# Nanobody variants against a Caballeronia sensor kinase

The target was a two-component regulator histidine sensor kinase from Caballeronia, or possibly one domain of it. Its binding site combined helices, strands and loops, offering both side chains and exposed backbone to a nanobody.

Target sequence: MMFLFVEDDENVAAAFAELAASLGHRADIARTGGEALQMAGQTRYDTVFMDIGLPDMDGRKLCEYIRCAGASNDACIVAVTGNQDFDAATSVQFDGCLRKPVTASQLTGTIDRC

Starting nanobody: QVQLQESGGGLVQPGGSLRLSCAASGFLFNHYAMSWVRQAPGEGREWVSDIRHLGKKTWYADSVKGRFTIARDNVKNTLYLLMDSLKSDDTAVYYCARSFWNSSHEPVFDYWGQGTQVTVSS

All structures and outcomes were computed, not measured, with each effect inferred by comparing predicted interfaces. Each mutant was judged against the parent sequence, the best design up to that point. Numbering is sequential along each chain, and residues belong to the nanobody unless assigned to the target.

## 1. Leu54His

Leu54His, in CDR2, was predicted to destabilize the complex severely. Leucine had rested against target loop residues Asn73 and Asp74, whereas the mutant could not be placed reliably. A flat, polar ring may have fitted this loop poorly.

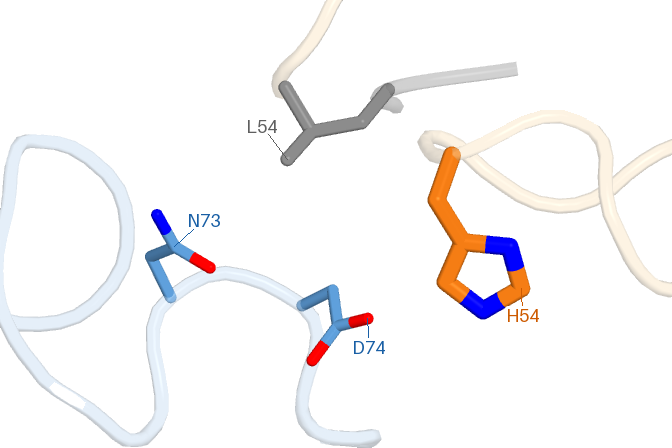
Leu54His is shown with the old side chain in gray, the new one in orange, and target Asn73 and Asp74 in blue. These views use one predicted model apiece and draw its polar contacts as dashes; the description keeps to bonds found in a majority of the models.

## 2. Val108Asn

Predicted affinity fell sharply with Val108Asn in CDR3. Valine had no consistent contact with the target and the mutant's position was uncertain, so contacts did not explain the loss. Valine possibly supported the shape of CDR3.

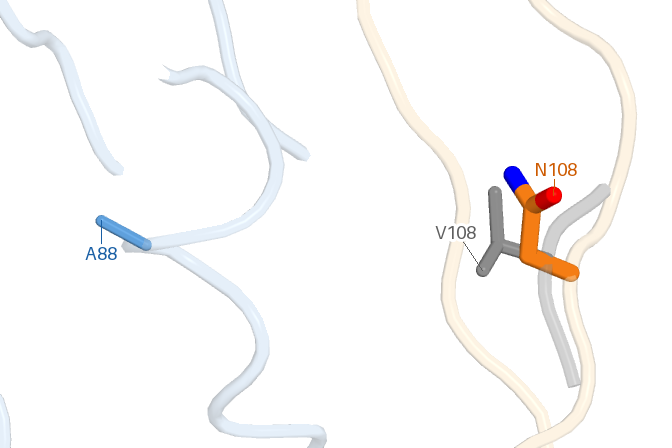
Val108Asn is shown with target Ala88.

## 3. His31Glu

The CDR1 mutant His31Glu was predicted to bind more weakly. Histidine had lain against target Glu64 and Arg67, its backbone hydrogen-bonded to the arginine. No dependable binding mode emerged for the mutant, but repulsion from target Glu64 was a plausible cause.

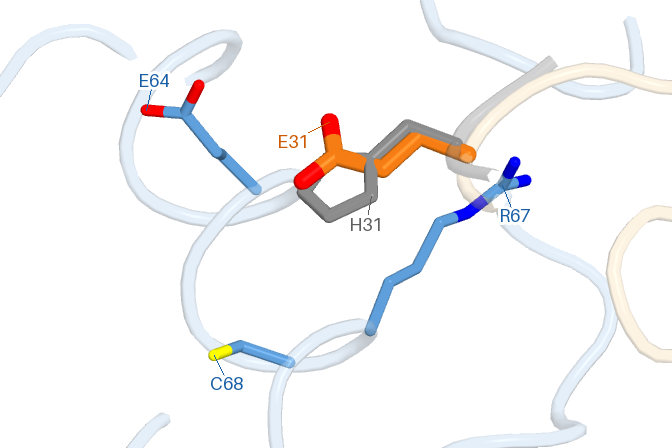
His31Glu is shown with target Glu64, Arg67 and Cys68.

## 4. His53Phe

The predicted effect of His53Phe in CDR2 was negative. Histidine had contacted target Arg67 and Asp74 and hydrogen-bonded to the backbone of target Asn73. A phenyl ring cannot make that bond, which may explain why the mutant lacked a well-defined placement.

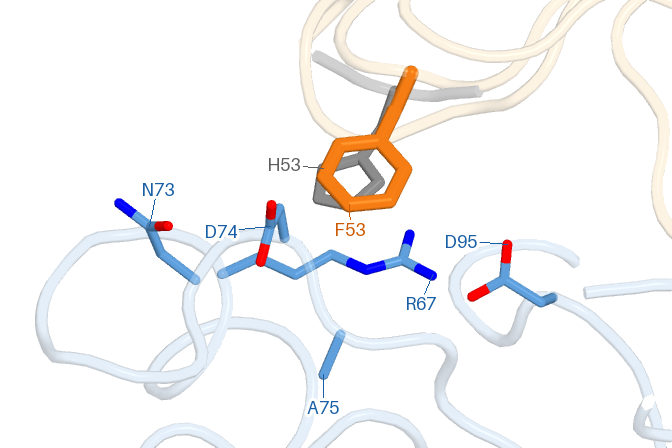
His53Phe is shown with target Arg67, Asn73 and Asp74.

## 5. His53Trp

His53Trp was predicted to be very harmful. The model no longer settled on a binding mode. Although tryptophan can donate a hydrogen bond, its larger ring probably could not reproduce histidine's fit against target Arg67, Asn73 and Asp74.

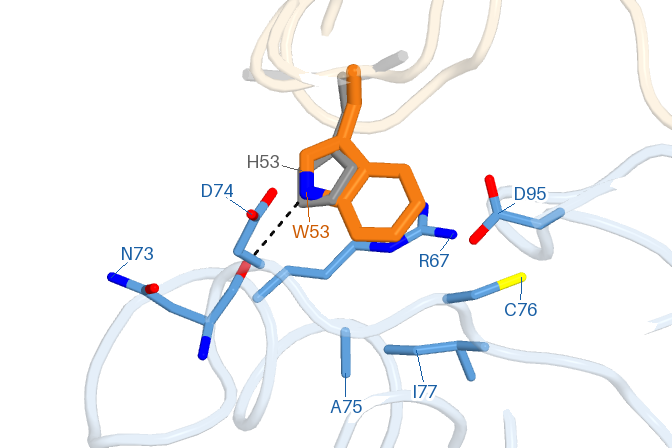
His53Trp is shown with target Arg67, Asn73 to Ile77, and Asp95.

## 6. Trp101Met

Trp101Met, in CDR3, greatly lowered predicted affinity. Tryptophan had nestled against target Val78, Asp95, Gly96, Thr110 and Arg113, while its backbone paired with that of target Asp95 and Cys97. The mutant had no reliable placement, suggesting that a slender, flexible side chain could not replace the broad ring.

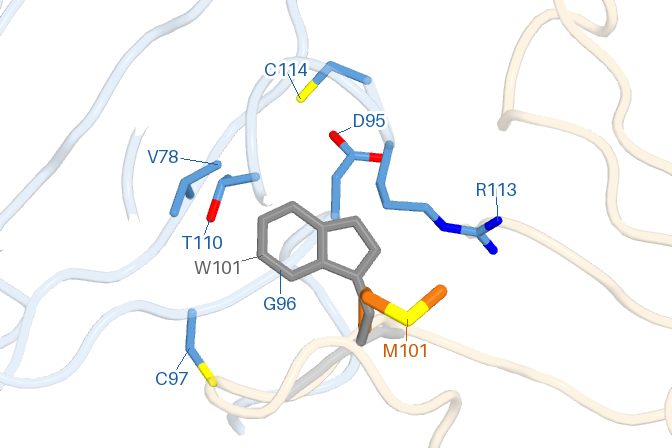
Trp101Met is shown with target Val78, Asp95 to Cys97, Thr110 and Arg113.

## 7. Asp110Met

Asp110Met, in CDR3, was predicted to stabilize the complex, and this mutant replaced the starting design as the parent sequence. Aspartate had touched only target Val92, while methionine also reached target Ala88 and Ala89. This nonpolar helical patch probably suited a hydrophobic chain better than a carboxylate, which is costly to remove from water. Elsewhere, Arg52 gained a hydrogen bond to the backbone of target Cys114.

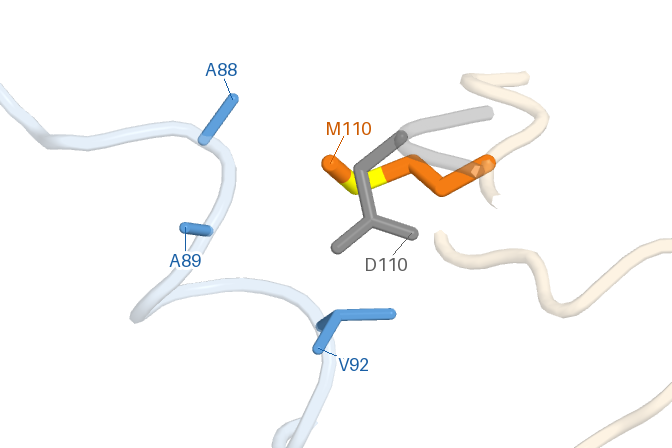
Asp110Met is shown with target Ala88, Ala89 and Val92.

## 8. Tyr32Ser

Predicted affinity fell with Tyr32Ser in CDR1. Tyrosine had covered target Val92 and Gln93, but serine only grazed target Arg67 and Val92. New hydrogen bonds from Arg98 to the backbone of target Val92 and Phe94 apparently did not repay the lost packing.

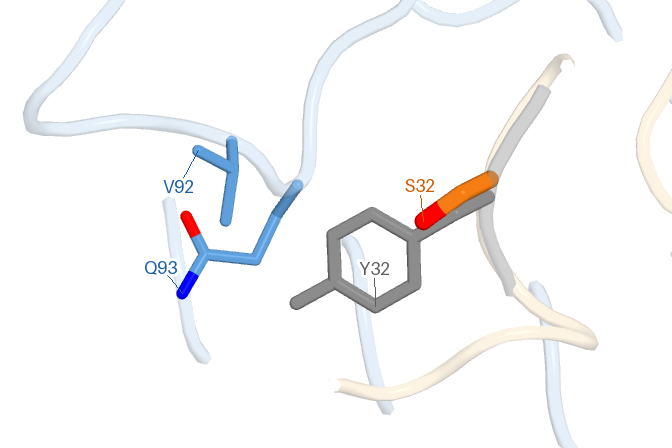
Tyr32Ser is shown with target Val92 and Gln93.

## 9. His105Phe

The CDR3 mutant His105Phe was predicted to bind more tightly and became the parent sequence. Phenylalanine kept histidine's packing against target Gln106 and Gly109 and extended it to target Leu98, Thr110 and Arg113. A larger, less polar ring likely covered this meeting of strand and helix better.

Trp101 also gained contact with target Val78 and a hydrogen bond to the backbone of target Asp95. Meanwhile, Arg52 lost its bond to target Cys114 and approached the like charge of target Arg67.

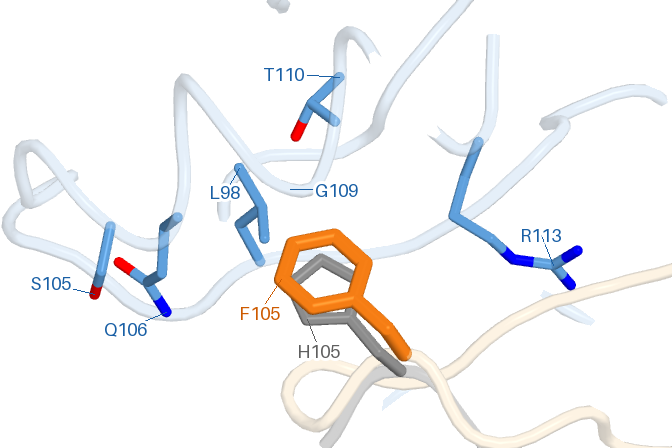
His105Phe is shown with target Leu98, Gln106, Gly109, Thr110 and Arg113.

## 10. Asp50Ala

Asp50Ala, in CDR2, was predicted to be harmless, but offered no gain and was not retained. In the parent sequence, aspartate formed a salt bridge with target Arg113, while alanine made no lasting contact. The bridge seemingly added little, perhaps because desolvating the charges offset their attraction.

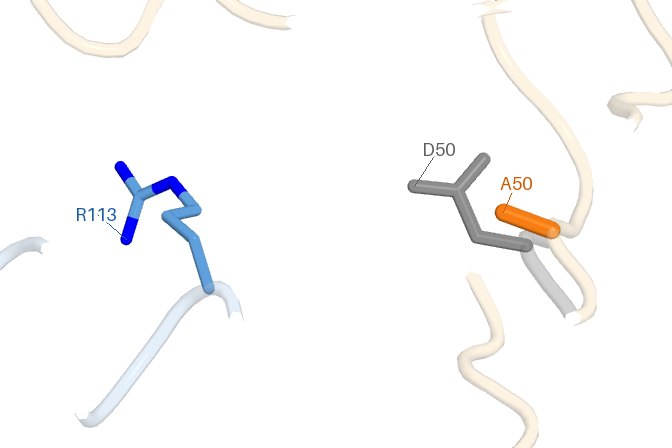
Asp50Ala is shown with target Arg113.

## 11. Leu54Ile

Leu54Ile was predicted to destabilize the complex. Both isomers touched target Asn73 and Asp74, but His31 lost contact with target Cys68, and Arg52 lost a salt bridge with target Asp95. Arg52 also moved away from target Arg67, and the Phe105 backbone gained a hydrogen bond to target Arg113. Branching nearer the backbone may have shifted the surrounding loops at a net cost.

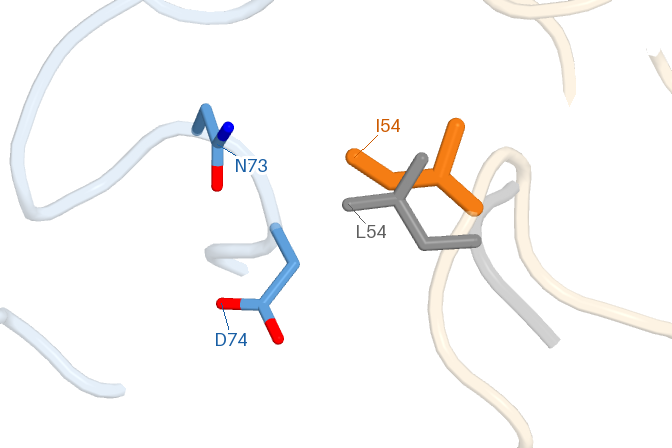
Leu54Ile is shown with target Asn73 and Asp74.

## 12. Arg98Leu

Predicted affinity rose with Arg98Leu, at the base of CDR3, and the mutation was carried forward. Arginine had made no persistent contact, whereas leucine settled against target Val92, probably enlarging the hydrophobic cluster formed with Tyr32, Phe100 and Met110.

Leu28 gained contact with target Glu64. Arg52 also left target Arg67, moved its salt bridge from target Asp95 to Asp74, and hydrogen-bonded to the backbone of target Cys114 instead of Ala75.

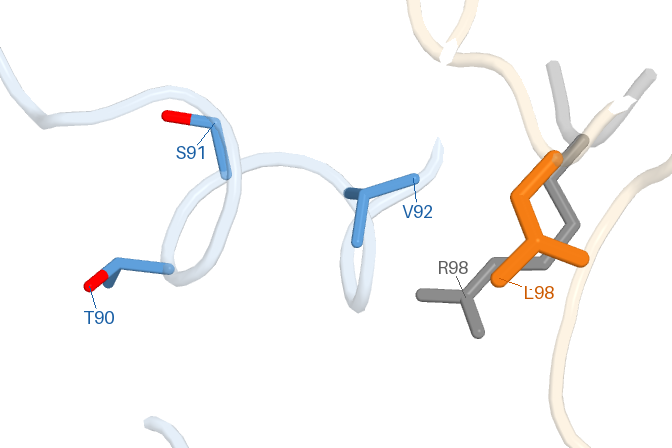
Arg98Leu is shown with target Thr90, Ser91 and Val92.

## 13. Tyr32Trp

Tyr32Trp had a negative predicted effect. Tryptophan met target Val92 and Gln93 as tyrosine had, but the nanobody's Leu98 lost contact with that valine. Arg52 also reverted from target Asp74 and Cys114 to Asp95 and Ala75. Taken with the serine mutant, this suggested that tyrosine was large enough to pack without crowding its neighbors.

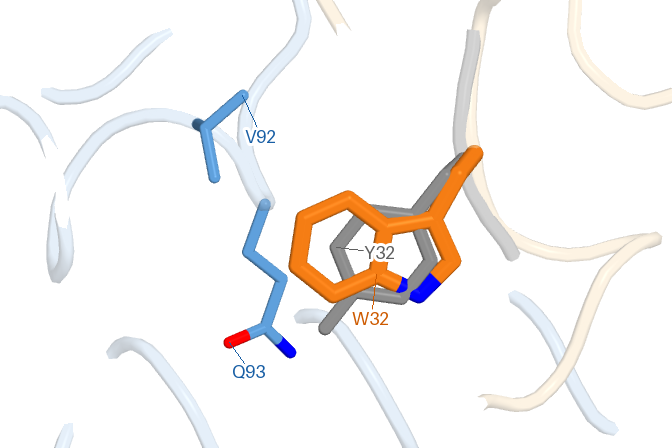
Tyr32Trp is shown with target Val92 and Gln93.

## 14. Arg52Glu

The CDR2 charge reversal Arg52Glu was predicted to be harmful. Arginine had formed a salt bridge with target Asp74 and hydrogen bonds to the backbone of target Asp74 and Cys114. Glutamate, unable to fill either role, made no stable contact. Lys56 picked up a bridge to target Asp74, apparently without fully compensating.

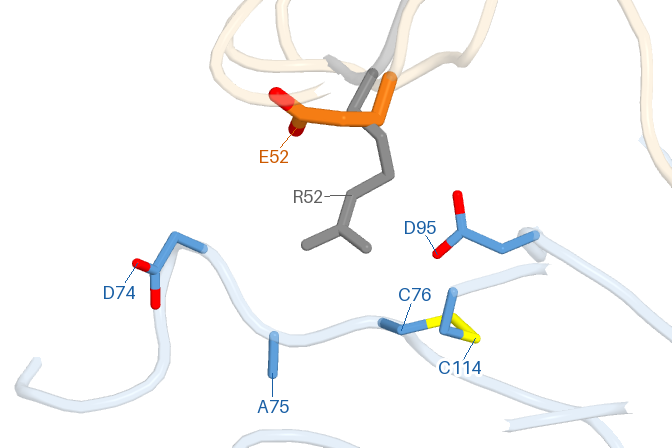
Arg52Glu is shown with target Asp74 to Cys76, Asp95 and Cys114.

## 15. Trp101Leu

The Trp101Leu mutant was predicted to bind far more weakly. Backbone pairing with target Asp95 and Cys97 survived, but of tryptophan's extensive packing, only that against target Arg113 remained. His31, Phe100 and Phe105 lost contact with target Cys68, Ala88 and Leu98, respectively, suggesting that the ring helped seat the wider interface.

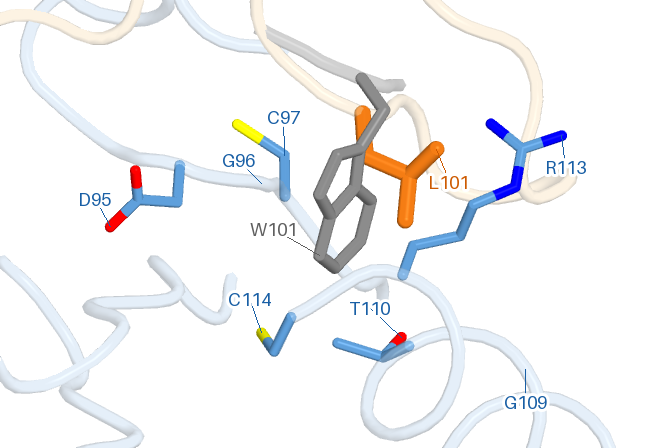
Trp101Leu is shown with target Asp95 to Cys97, Thr110 and Arg113.

## 16. Leu54Glu

Leu54Glu lowered predicted affinity. Glutamate kept leucine's contact with target Asp74 but lost target Asn73, and the salt bridge from Arg52 to target Asp74 disappeared. Placing one carboxylate beside another probably disturbed this acidic loop.

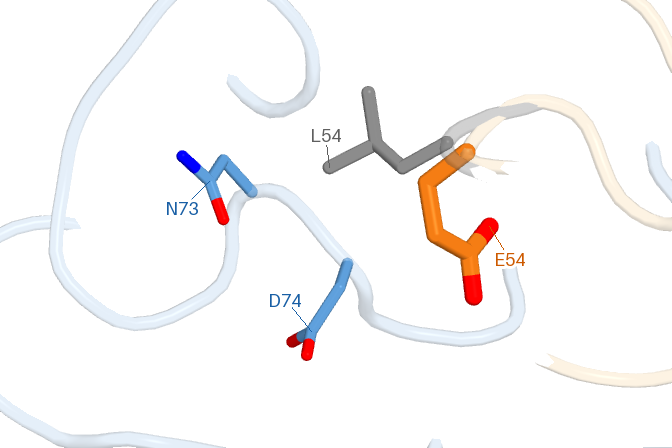
Leu54Glu is shown with target Asn73 and Asp74.

## 17. Trp101Ile

Trp101Ile was predicted to destabilize the complex greatly. Isoleucine preserved the backbone pairing with target Asp95 and Cys97 but none of tryptophan's packing. Ser103 gained contact with target Leu98, while Phe105 lost target Thr110 and Arg52 lost its bridge to target Asp74. As with methionine and leucine, hydrophobicity without a broad ring appeared insufficient.

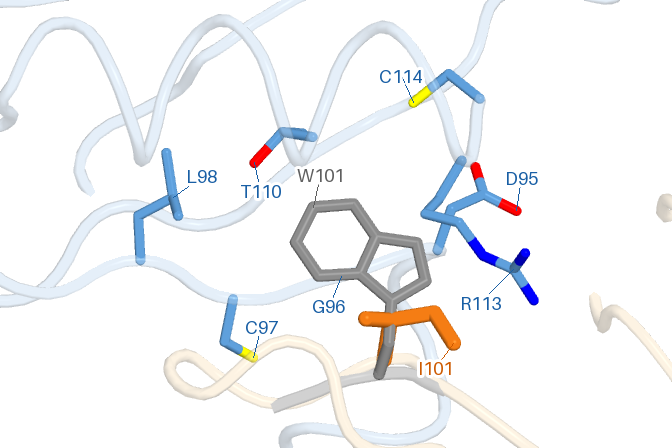
Trp101Ile is shown with target Asp95 to Leu98, Thr110 and Arg113.

## The final design

The best design, Arg98Leu/His105Phe/Asp110Met, was predicted to bind far more tightly than the starting nanobody, and its interface was modelled with confidence.

Final sequence: QVQLQESGGGLVQPGGSLRLSCAASGFLFNHYAMSWVRQAPGEGREWVSDIRHLGKKTWYADSVKGRFTIARDNVKNTLYLLMDSLKSDDTAVYYCALSFWNSSFEPVFMYWGQGTQVTVSS

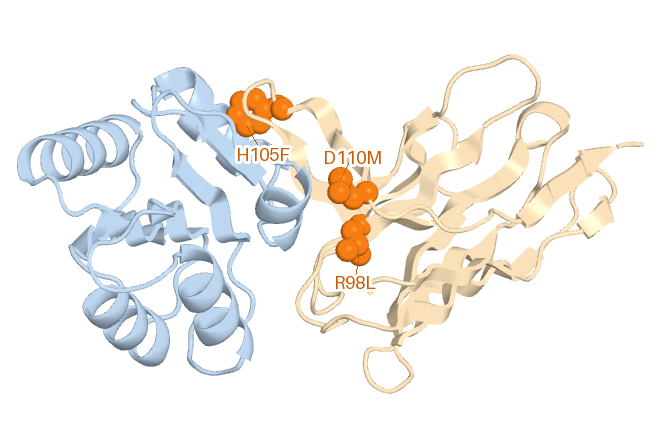
The final complex is shown with the target in pale blue, the nanobody in pale orange, and the side chains of Arg98Leu/His105Phe/Asp110Met as orange spheres.

## What the predictions favored

The predictions favored an interface anchored by Trp101, with its ring against target strand and helix residues and its backbone, along with that of Ser103, paired to the target's. Around it they favored nonpolar side chains: the nanobody's Leu98 and Met110 joining Tyr32 and Phe100 on target Val92, and Phe105 against the helix bearing target Gly109.

Near target Arg67, Asn73 and Asp74, the preferences were more polar or shape-specific: histidine at nanobody positions 31 and 53, a positive hydrogen-bond donor at 52, and leucine at 54. The Asp50 salt bridge appeared dispensable, whereas Val108 mattered without any consistent target contact.

The predictions argued against aliphatic replacements for Trp101, acids at 31, 52 or 54, larger rings at 53, histidine or isoleucine at 54, asparagine at 108, and a side chain much smaller or bulkier than tyrosine at 32.